# Reading a minibinder's interface with NAD(+) diphosphatase

The target is NAD(+) diphosphatase from Microbacterium.

Target sequence: MPPPKRPGSDCATSEDGSATSRQSSLIEALALAGWLRDAPFCPSCGGGTELRQAGWSRRCLACGREHFPRTDPAVIVAVESRDGERLLLGANANWGGRMYSCFAGFTEAGESLEATVHREIEEEAGVRLHALRYVASQPWPFPRSLMLGFRAVVDDEAAARPDGQEIIDVRWFTRAEIGSSLDGEGPVGLPGRASIARALIMDWYEERA

Starting binder sequence: HLSQAELRAIASLIIRFLTGAAKDMRMPDLVRQLDGFQARLDTDMSVGELNRIIDELNAFFVKYIPR

Modelled complex:
């Protein structure tokens, strides 16, 4: 069943309706399906609900409240060296020790995105940042995130360290090292082509002047 | 509320997405785990079992796949 038309359904990417447009439709379908499965009852009163707007809302049959799919903001950050020539990436304990990615975390209730960036990166990588710059956003259906991508510059490269729990290693990468990984060579894996982490790494990588 | 067919479609989409991501990351151990999920999905499963495999796939994604 095709999803209903949404305002701005054509806005995410290149203007030509390419594979990116199909990926956006897949992500929407997964997000709606997840919401349909996970939230069958009214969160306000526990009553049964009826689907409305072709599955884009639910109305409680008991209290009359209308409910919508949720999207949770999360930041993801490409952390640059002071001279812009290296990128700090982290390895998660679950990735087999060979995969590195950008640092990410959910925005908490009442927190700005900027505050989230500073809090999460200091927690996970031990560094403080300046010159935060928004780059792009991406819906990510697992669990139901809106990823908000930033670049930032580290205050002190030497402070970088893993948190010892989720992040087991942090490492500075040159463009030559990233380029090798992109070509399928070298020992280090990078995030998949569908992820905003990959897009952030590429944005930095291609910025060479 | 979701039918068996709808739950199978959801699980299949999740496995396809995750398998693509694991291959892009050159993580063959994760691809093998996802093949195991596919093998389970290829059996005759109840609605309850389908909901459980979807919960497991979501947890797998959160644990192993970088955003």
């Amino acid at each position: 069943m095709p999803p209903p038309k949404r305002p701005g359904s054509d806005c995410a990417t290149s203007e030509d309706g390419s594979a990116t447009s199909r990926q956006s439709s897949l992500i929407e379908a997964l997000a709606l399906a997840g919401w349909l499965r996970d939230a069958p009852f009214c969160p306000s009163c526990g009553g049964g609900t009826e689907l409305r707007q072709a599955g884009w809302s639910r109305r409680c049959l008991a209290c009359g409240r209308e409910h919508f799919p949720r999207t949770d903001p999360a930041v993801i950050v490409a952390v640059e060296s002071r001279d812009g020539e290296r990128l700090l990436l982290g390895a998660n304990a679950n990735w087999g020790g060979r995969m590195y990615s950008c640092f990410a975390g959910f925005t908490e209730a009442g927190e700005s995105l900027e505050a989230t960036v500073h809090r999460e990166i200091e927690e996970e990588a031990g560094v403080r940042l300046h010159a935060l710059r928004y780059v792009a956003s991406q819906p990510w259906p697992f669990p139901r995130s809106l990823m908000l991508g930033f670049r930032a510059v580290v205050d002190d490269e030497a402070a970088a360290r893993p948190d010892g729990q989720e992040i087991i290693d942090v490492r500075w990468f040159t463009r030559a090292e990233i380029g090798s990984s992109l070509d399928g060579e070298g020992p280090v894996g990078l995030p998949g082509r569908a992820s905003i982490a990959r897009a952030l790494i590429m944005d930095w990588y291609e910025e060479r002047a | 509320h979701l039918s068996q067919a709808e739950l199978r479609a959801i699980a299949s989409l999740i496995i396809r997405f995750l398998t693509g991501a694991a291959k892009d990351m050159r993580m063959p151990d994760l691809v093998r785990q996802l093949d195991g999920f596919q093998a389970r999905l290829d059996t005759d499963m109840s609605v309850g079992e389908l909901n459980r495999i979807i919960d497991e796939l979501n947890a797998f994604f959160v644990k192993y796949i970088p955003r």

All structures and binding effects here are computed rather than measured, and may be mistaken.

## The binder's tail and third helix

Round 1. Binder Arg67, the last residue, rests against target Trp140 and Met147 and makes backbone hydrogen bonds with target Ile196 and Ala197. With Arg67→Pro, how would the binder fare relative to the start?

Prediction: Likely better, so this becomes the working design. Pro67 keeps those contacts and adds a backbone hydrogen bond to target Ser195, though binder Pro66 leaves target Pro191. The proline ring may hold the tail in a shape suited to binding.

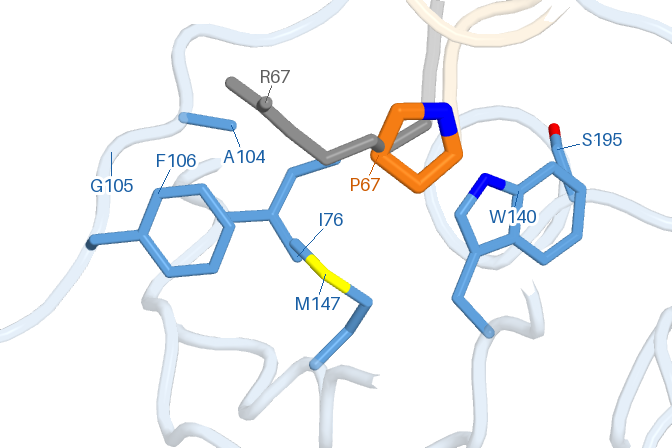
Arg67→Pro near target Trp140, Met147 and Ser195, with the old side chain gray, the new one orange and target residues blue. In every panel, a dashed line is a polar contact in that particular model; the text follows the consensus of the predictions, so the two can differ.

Round 2. Binder Phe61, in the third helix, lies against target Trp140, Pro141 and Phe142. How does the Phe61→Ala variant bind compared with the working design?

Prediction: Far more tightly, and the change is carried forward. Ala61 touches only target Phe142, but binder Phe17 gains target Phe142 and Ala194, and binder Leu18 also reaches Phe142. Although some contacts elsewhere are lost, removing the bulky ring probably lets the first helix settle against this patch.

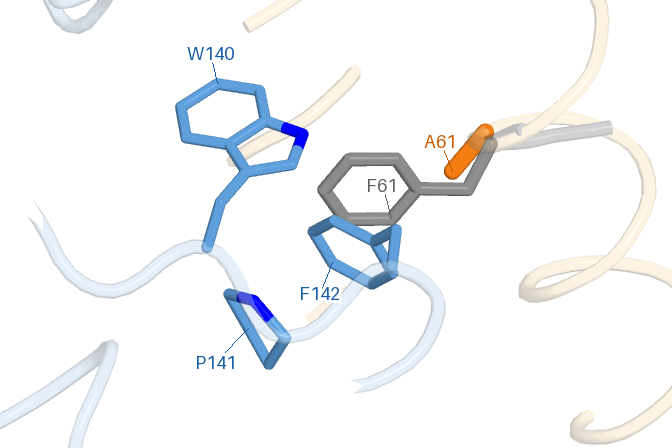
Phe61→Ala beside target Trp140, Pro141 and Phe142.

Round 3. Binder Tyr64, late in the third helix, leans on target Asn94. Suppose Tyr64→Phe were present: would this be a poorer binder?

Prediction: No, about as good as before, and Tyr64 stays. Phenylalanine meets the same asparagine, suggesting that the tyrosine hydroxyl adds little.

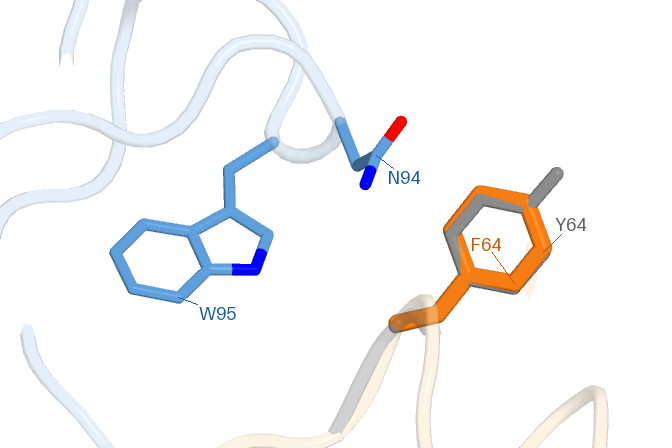
Tyr64→Phe beside target Asn94 and Trp95.

## The target loops around Arg193 and Trp95

Round 4. In the binder's first helix, Ala21 grazes target Gly192. Binder Asp24 touches target Gly192 and Arg193, forming a salt bridge with the arginine and a hydrogen bond to its backbone. How should Ala21→Gln/Asp24→Glu rank against the working design?

Prediction: Above it, and both changes are kept. Gln21 lies against target Gly192 and Ala194 and hydrogen-bonds to the latter's backbone, while Glu24 preserves the aspartate's interactions. A close approach of like charges, binder Arg26 and target Arg98, also disappears. A better fit along this loop may explain the gain, but neither change can be credited alone.

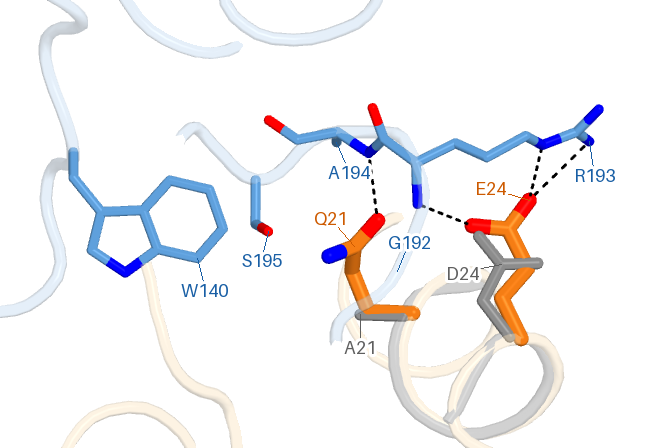
Ala21→Gln/Asp24→Glu beside target Gly192, Arg193 and Ala194.

Round 5. Binder Tyr64 still rests on target Asn94. What does Tyr64→Asn do to affinity?

Prediction: Nothing meaningful, so the working design stands. Asn64 trades that contact for a backbone hydrogen bond to target Trp95. An aromatic ring appears dispensable here.

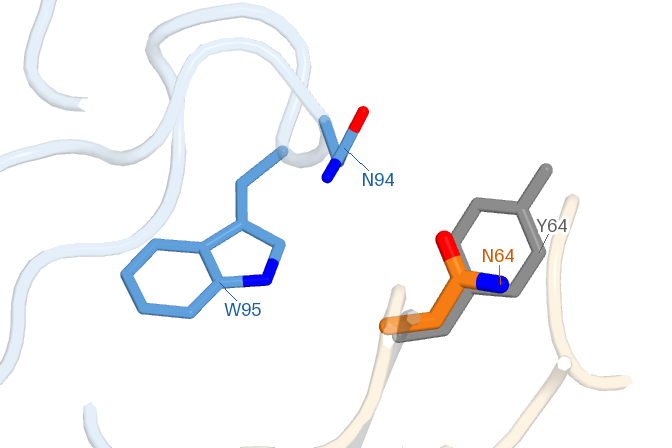
Tyr64→Asn beside target Asn94 and Trp95.

Round 6. Binder Pro66 nestles against target Trp95 and Met99. Were the binder to carry Pro66→Tyr, how would it fare?

Prediction: Likely far worse than the working design, which keeps Pro66. Tyrosine instead meets target Ile76 and Trp140 and hydrogen-bonds to the backbone of target Ile196. Binder Gln21 and Arg26 lose hydrogen bonds to target Ala194 and Glu185, respectively. The large ring seems to need a different site, disturbing the surrounding fit.

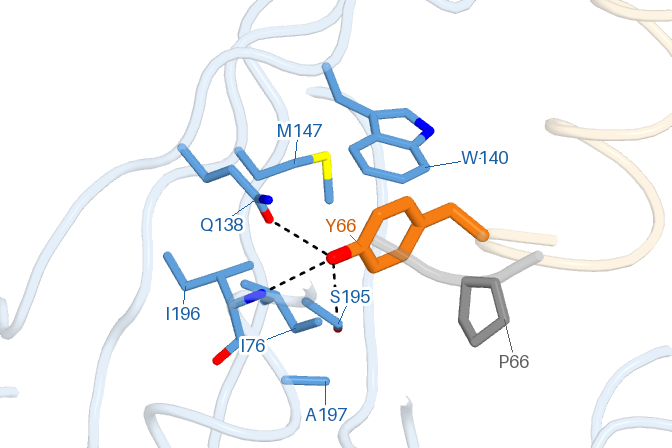
Pro66→Tyr among target Ile76, Trp140 and Ile196.

Round 7. Pro66→Phe puts an aromatic ring without a hydroxyl where the binder meets target Trp95 and Met99. How does this variant bind?

Prediction: Far more weakly than the working design, so it is set aside. Phe66 leaves those partners for target Trp140 and Phe142, and the same hydrogen bonds disappear. The trouble with both aromatics is probably their bulk or the loss of proline's rigidity.

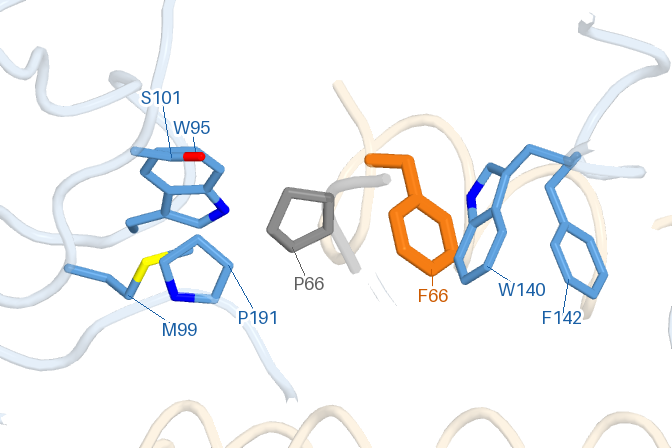
Pro66→Phe among target Trp95, Met99, Trp140 and Phe142.

## The binder's first helix and amino terminus

Round 8. Binder Leu13 touches target Leu26, and binder Leu18 touches target Phe142. Would Leu13→Arg/Leu18→Val make a poorer binder?

Prediction: No, about as good as the working design, and neither change is kept. Both new residues retain their partners, though binder Gln21 loses its hydrogen bond to target Ala194. Arginine's hydrocarbon stem may stand in for leucine, while valine keeps position 18 nonpolar.

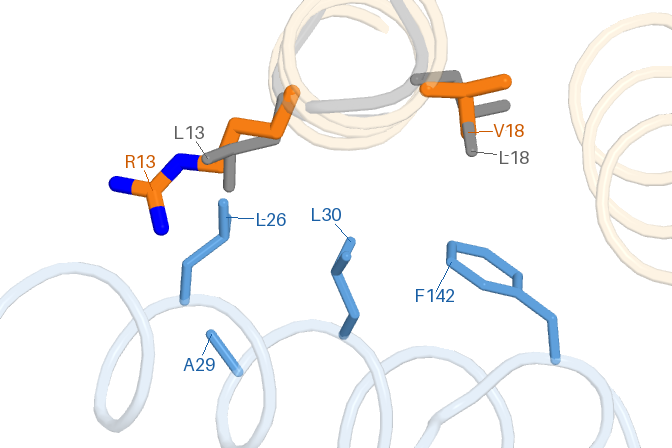
Leu13→Arg/Leu18→Val near target Leu26, Leu30 and Phe142.

Round 9. Binder Ile10 sits against Ala33 in a target helix. Where should Ile10→Leu rank?

Prediction: Level with the working design, which retains Ile10. Leucine touches the same alanine, so the position of the side chain's branch seems unimportant.

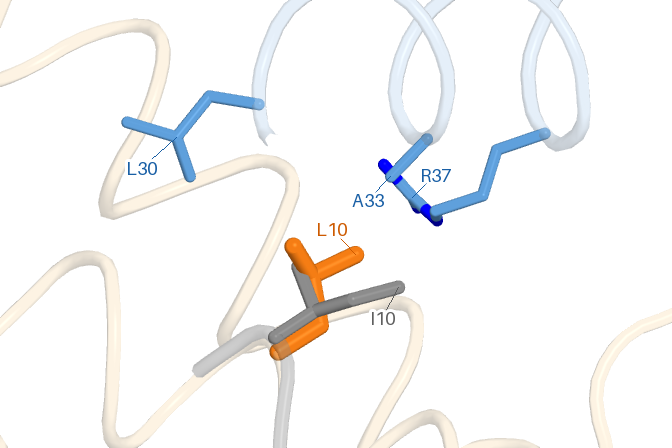
Ile10→Leu beside target Leu30, Ala33 and Arg37.

Round 10. Binder Leu2, in the opening loop, contacts target Arg37. What does Leu2→Lys do to affinity?

Prediction: Affinity holds steady, and Leu2 stays. Lysine gives up the arginine and only brushes target Leu36, suggesting that the original contact contributes little.

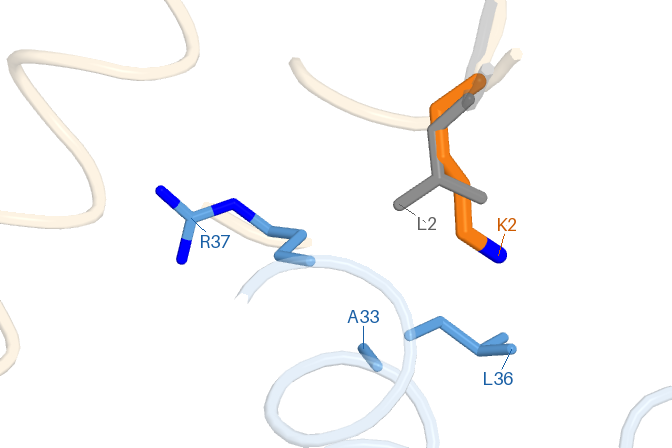
Leu2→Lys near target Ala33, Leu36 and Arg37.

## Nonpolar contacts of the tail and first helix

Round 11. In the working design, binder Pro67 lies against target Trp140 and Met147, with a backbone hydrogen bond to target Ala197. How would the binder fare with Pro67→Val?

Prediction: Likely far worse, so proline remains. Valine keeps these contacts and adds backbone hydrogen bonds to target Ser195 and Ile196, while binder Gln21 loses its bond to target Ala194. The contacts do not explain so large a drop; a more flexible tail might.

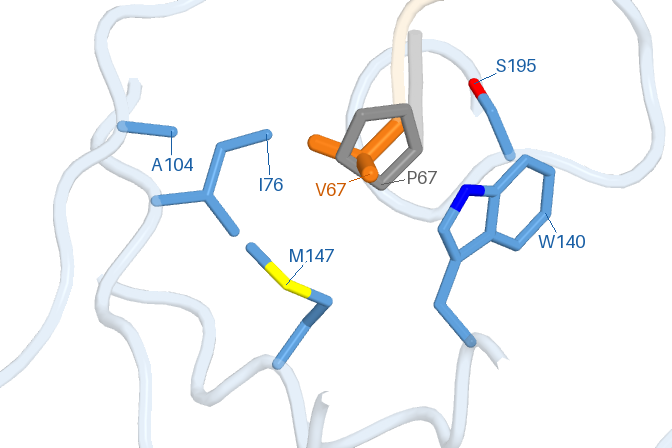
Pro67→Val among target Trp140, Met147 and Ser195.

Round 12. Ile10→Thr makes the binder residue facing target Ala33 smaller and more polar. How does this variant bind?

Prediction: About as the working design does, and the change is not adopted. Thr10 only skims target Leu30 and Ala33, binder Leu2 gains target Leu36, and binder Gln21 again loses its hydrogen bond. Neither that bond nor snug contact at position 10 appears essential.

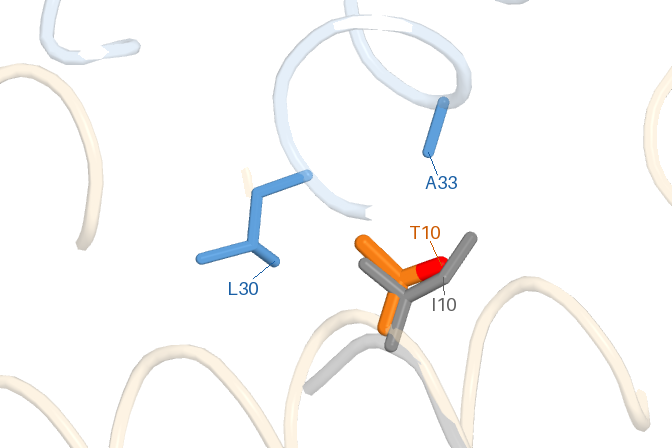
Ile10→Thr beside target Leu30 and Ala33.

Round 13. Suppose Pro66→Val replaced the binder's proline against target Trp95 and Met99 with a residue of similar size. Would the binder be poorer?

Prediction: Yes, poorer than the working design, so Pro66 stays. Valine keeps both partners and adds target Pro191. Staying in place may be why it costs less than the aromatics do, while the remaining loss points to proline's backbone constraint.

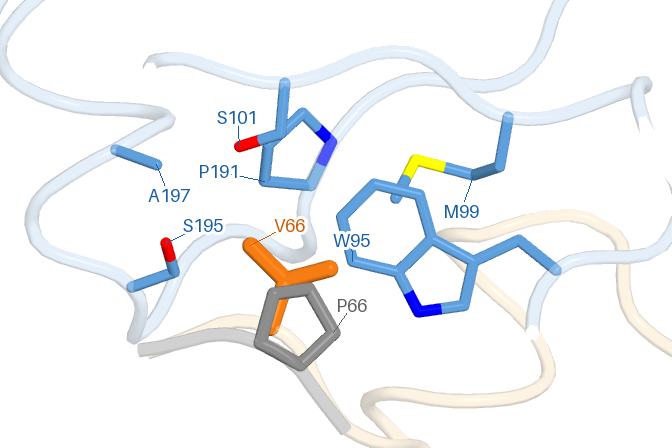
Pro66→Val among target Trp95, Met99 and Pro191.

Round 14. Binder Leu18 rests against target Phe142. How should Leu18→Arg rank?

Prediction: Far below the working design, and it is dropped. Arg18 still meets that phenylalanine, but binder Ile10, Ile14 and Phe17 lose target Ala33, Leu30 and Leu26, respectively. New contacts from binder Leu2 and Pro66 do not appear to compensate. Since valine is tolerated in round 8, a long, charged side chain at this nonpolar patch may be what unseats the helix.

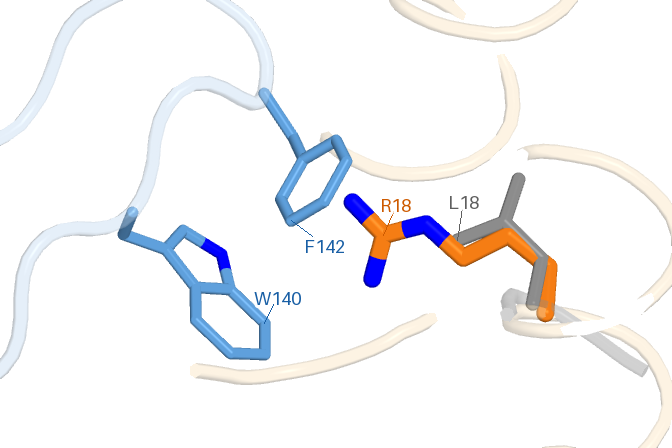
Leu18→Arg beside target Trp140 and Phe142.

Round 15. Binder Pro67 presents a compact ring to target Trp140 and Met147. What does Pro67→Trp do to affinity?

Prediction: Lowers it, leaving the working design unchanged. Tryptophan keeps those partners, reaches target Ala104 and Phe106, and adds backbone hydrogen bonds. However, binder Arg26 loses its bond to target Glu185, and binder Val62 leaves target Pro143. As with valine, extra contacts seem unable to replace proline's shape.

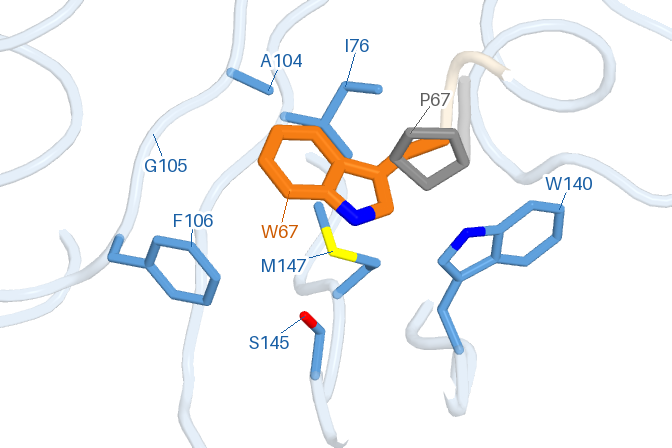
Pro67→Trp among target Ala104, Phe106, Trp140 and Met147.

## Around target Gly184 and Phe142

Round 16. Binder Arg26 lies against target Gly184 and hydrogen-bonds to the target backbone at Gly184, Glu185, Gly186 and Val188. Binder Ala61 touches target Phe142. How would the binder fare with Arg26→Lys/Ala61→Thr?

Prediction: Likely far worse than the working design, so neither is kept. Lys26 loses the hydrogen bonds and scarcely reaches target Gly184. Thr61 still meets target Phe142, but binder Leu18 and Val62 no longer do. Lysine lacks arginine's broad array of hydrogen-bond donors, and threonine may crowd a site that favors alanine over phenylalanine. Either or both could be responsible.

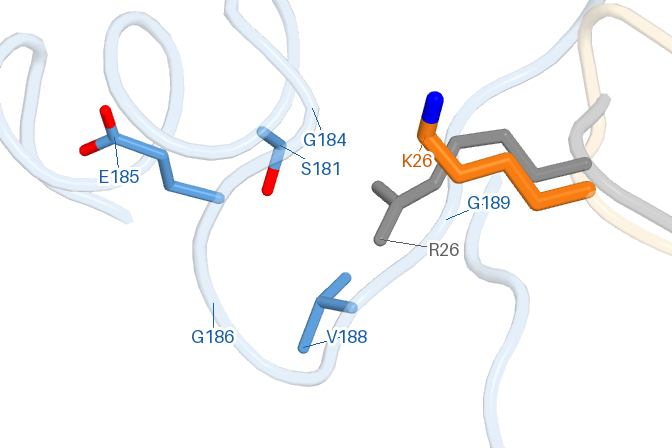
Arg26→Lys beside target Gly184, Glu185, Gly186 and Val188.

Round 17. Binder Leu7 contacts target Arg37, and binder Val62 contacts target Phe142 and Pro143. With Leu7→Phe/Val62→Ile present, would the binder be poorer?

Prediction: No, about as good as before, and the working design stands. Both residues keep their partners, so these positions seem to have room for larger nonpolar groups without rewarding them.

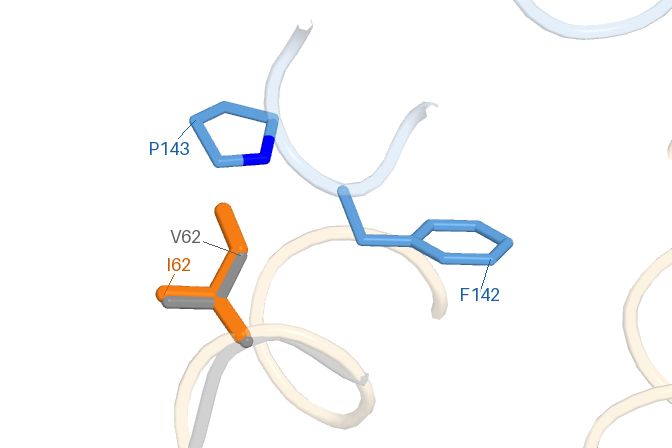
Val62→Ile beside target Phe142 and Pro143.

Round 18. Binder Phe17 spans target Leu26, Trp140, Phe142 and Ala194. Where should Phe17→Val rank?

Prediction: Below the working design, so Phe17 stays. Valine retains only target Phe142, and binder Val62 loses target Phe142 and Pro143. The shorter side chain probably cannot bridge the target's helix and neighboring loops.

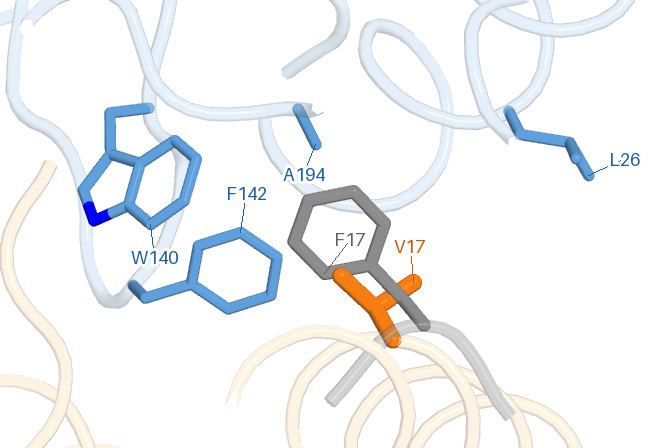
Phe17→Val among target Leu26, Trp140, Phe142 and Ala194.

## The whole interface

The best design overall is that of round 4, carrying Ala21→Gln/Asp24→Glu/Phe61→Ala/Arg67→Pro. It is predicted to bind far better than the start, and its interface is modelled with confidence.

Final binder sequence: HLSQAELRAIASLIIRFLTGQAKEMRMPDLVRQLDGFQARLDTDMSVGELNRIIDELNAFAVKYIPP

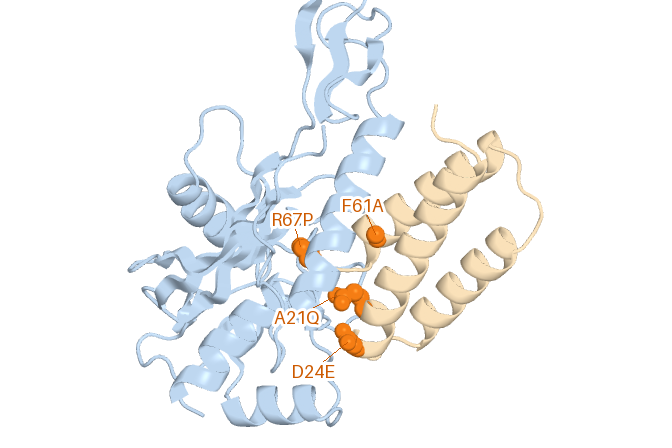
The final complex, with the target pale blue, the binder pale orange and side chains that differ from the start as orange spheres.

What does this target want from a binder? The predictions favor a close nonpolar fit around target Trp140 and Phe142: a broad ring at binder position 17, an aliphatic side chain at 18 and a small alanine at 61. In the binder's tail they favor proline at both 66, against target Trp95 and Met99, and 67, against target Trp140 and Met147.

Along the target loop from Gly184 to Ala194, the favored design offers polar side chains. Binder Gln21 and Glu24 help as a pair, and binder Arg26 bonds to the target backbone, though its contribution is not tested alone. Binder positions 2, 7, 10, 13, 62 and 64 tolerate the alternatives tried.

The predictions argue against bulk at binder position 61, arginine at 18, shrinking Phe17, combining Lys26 with Thr61, and replacing either tail proline, even when the replacement touches more of the target.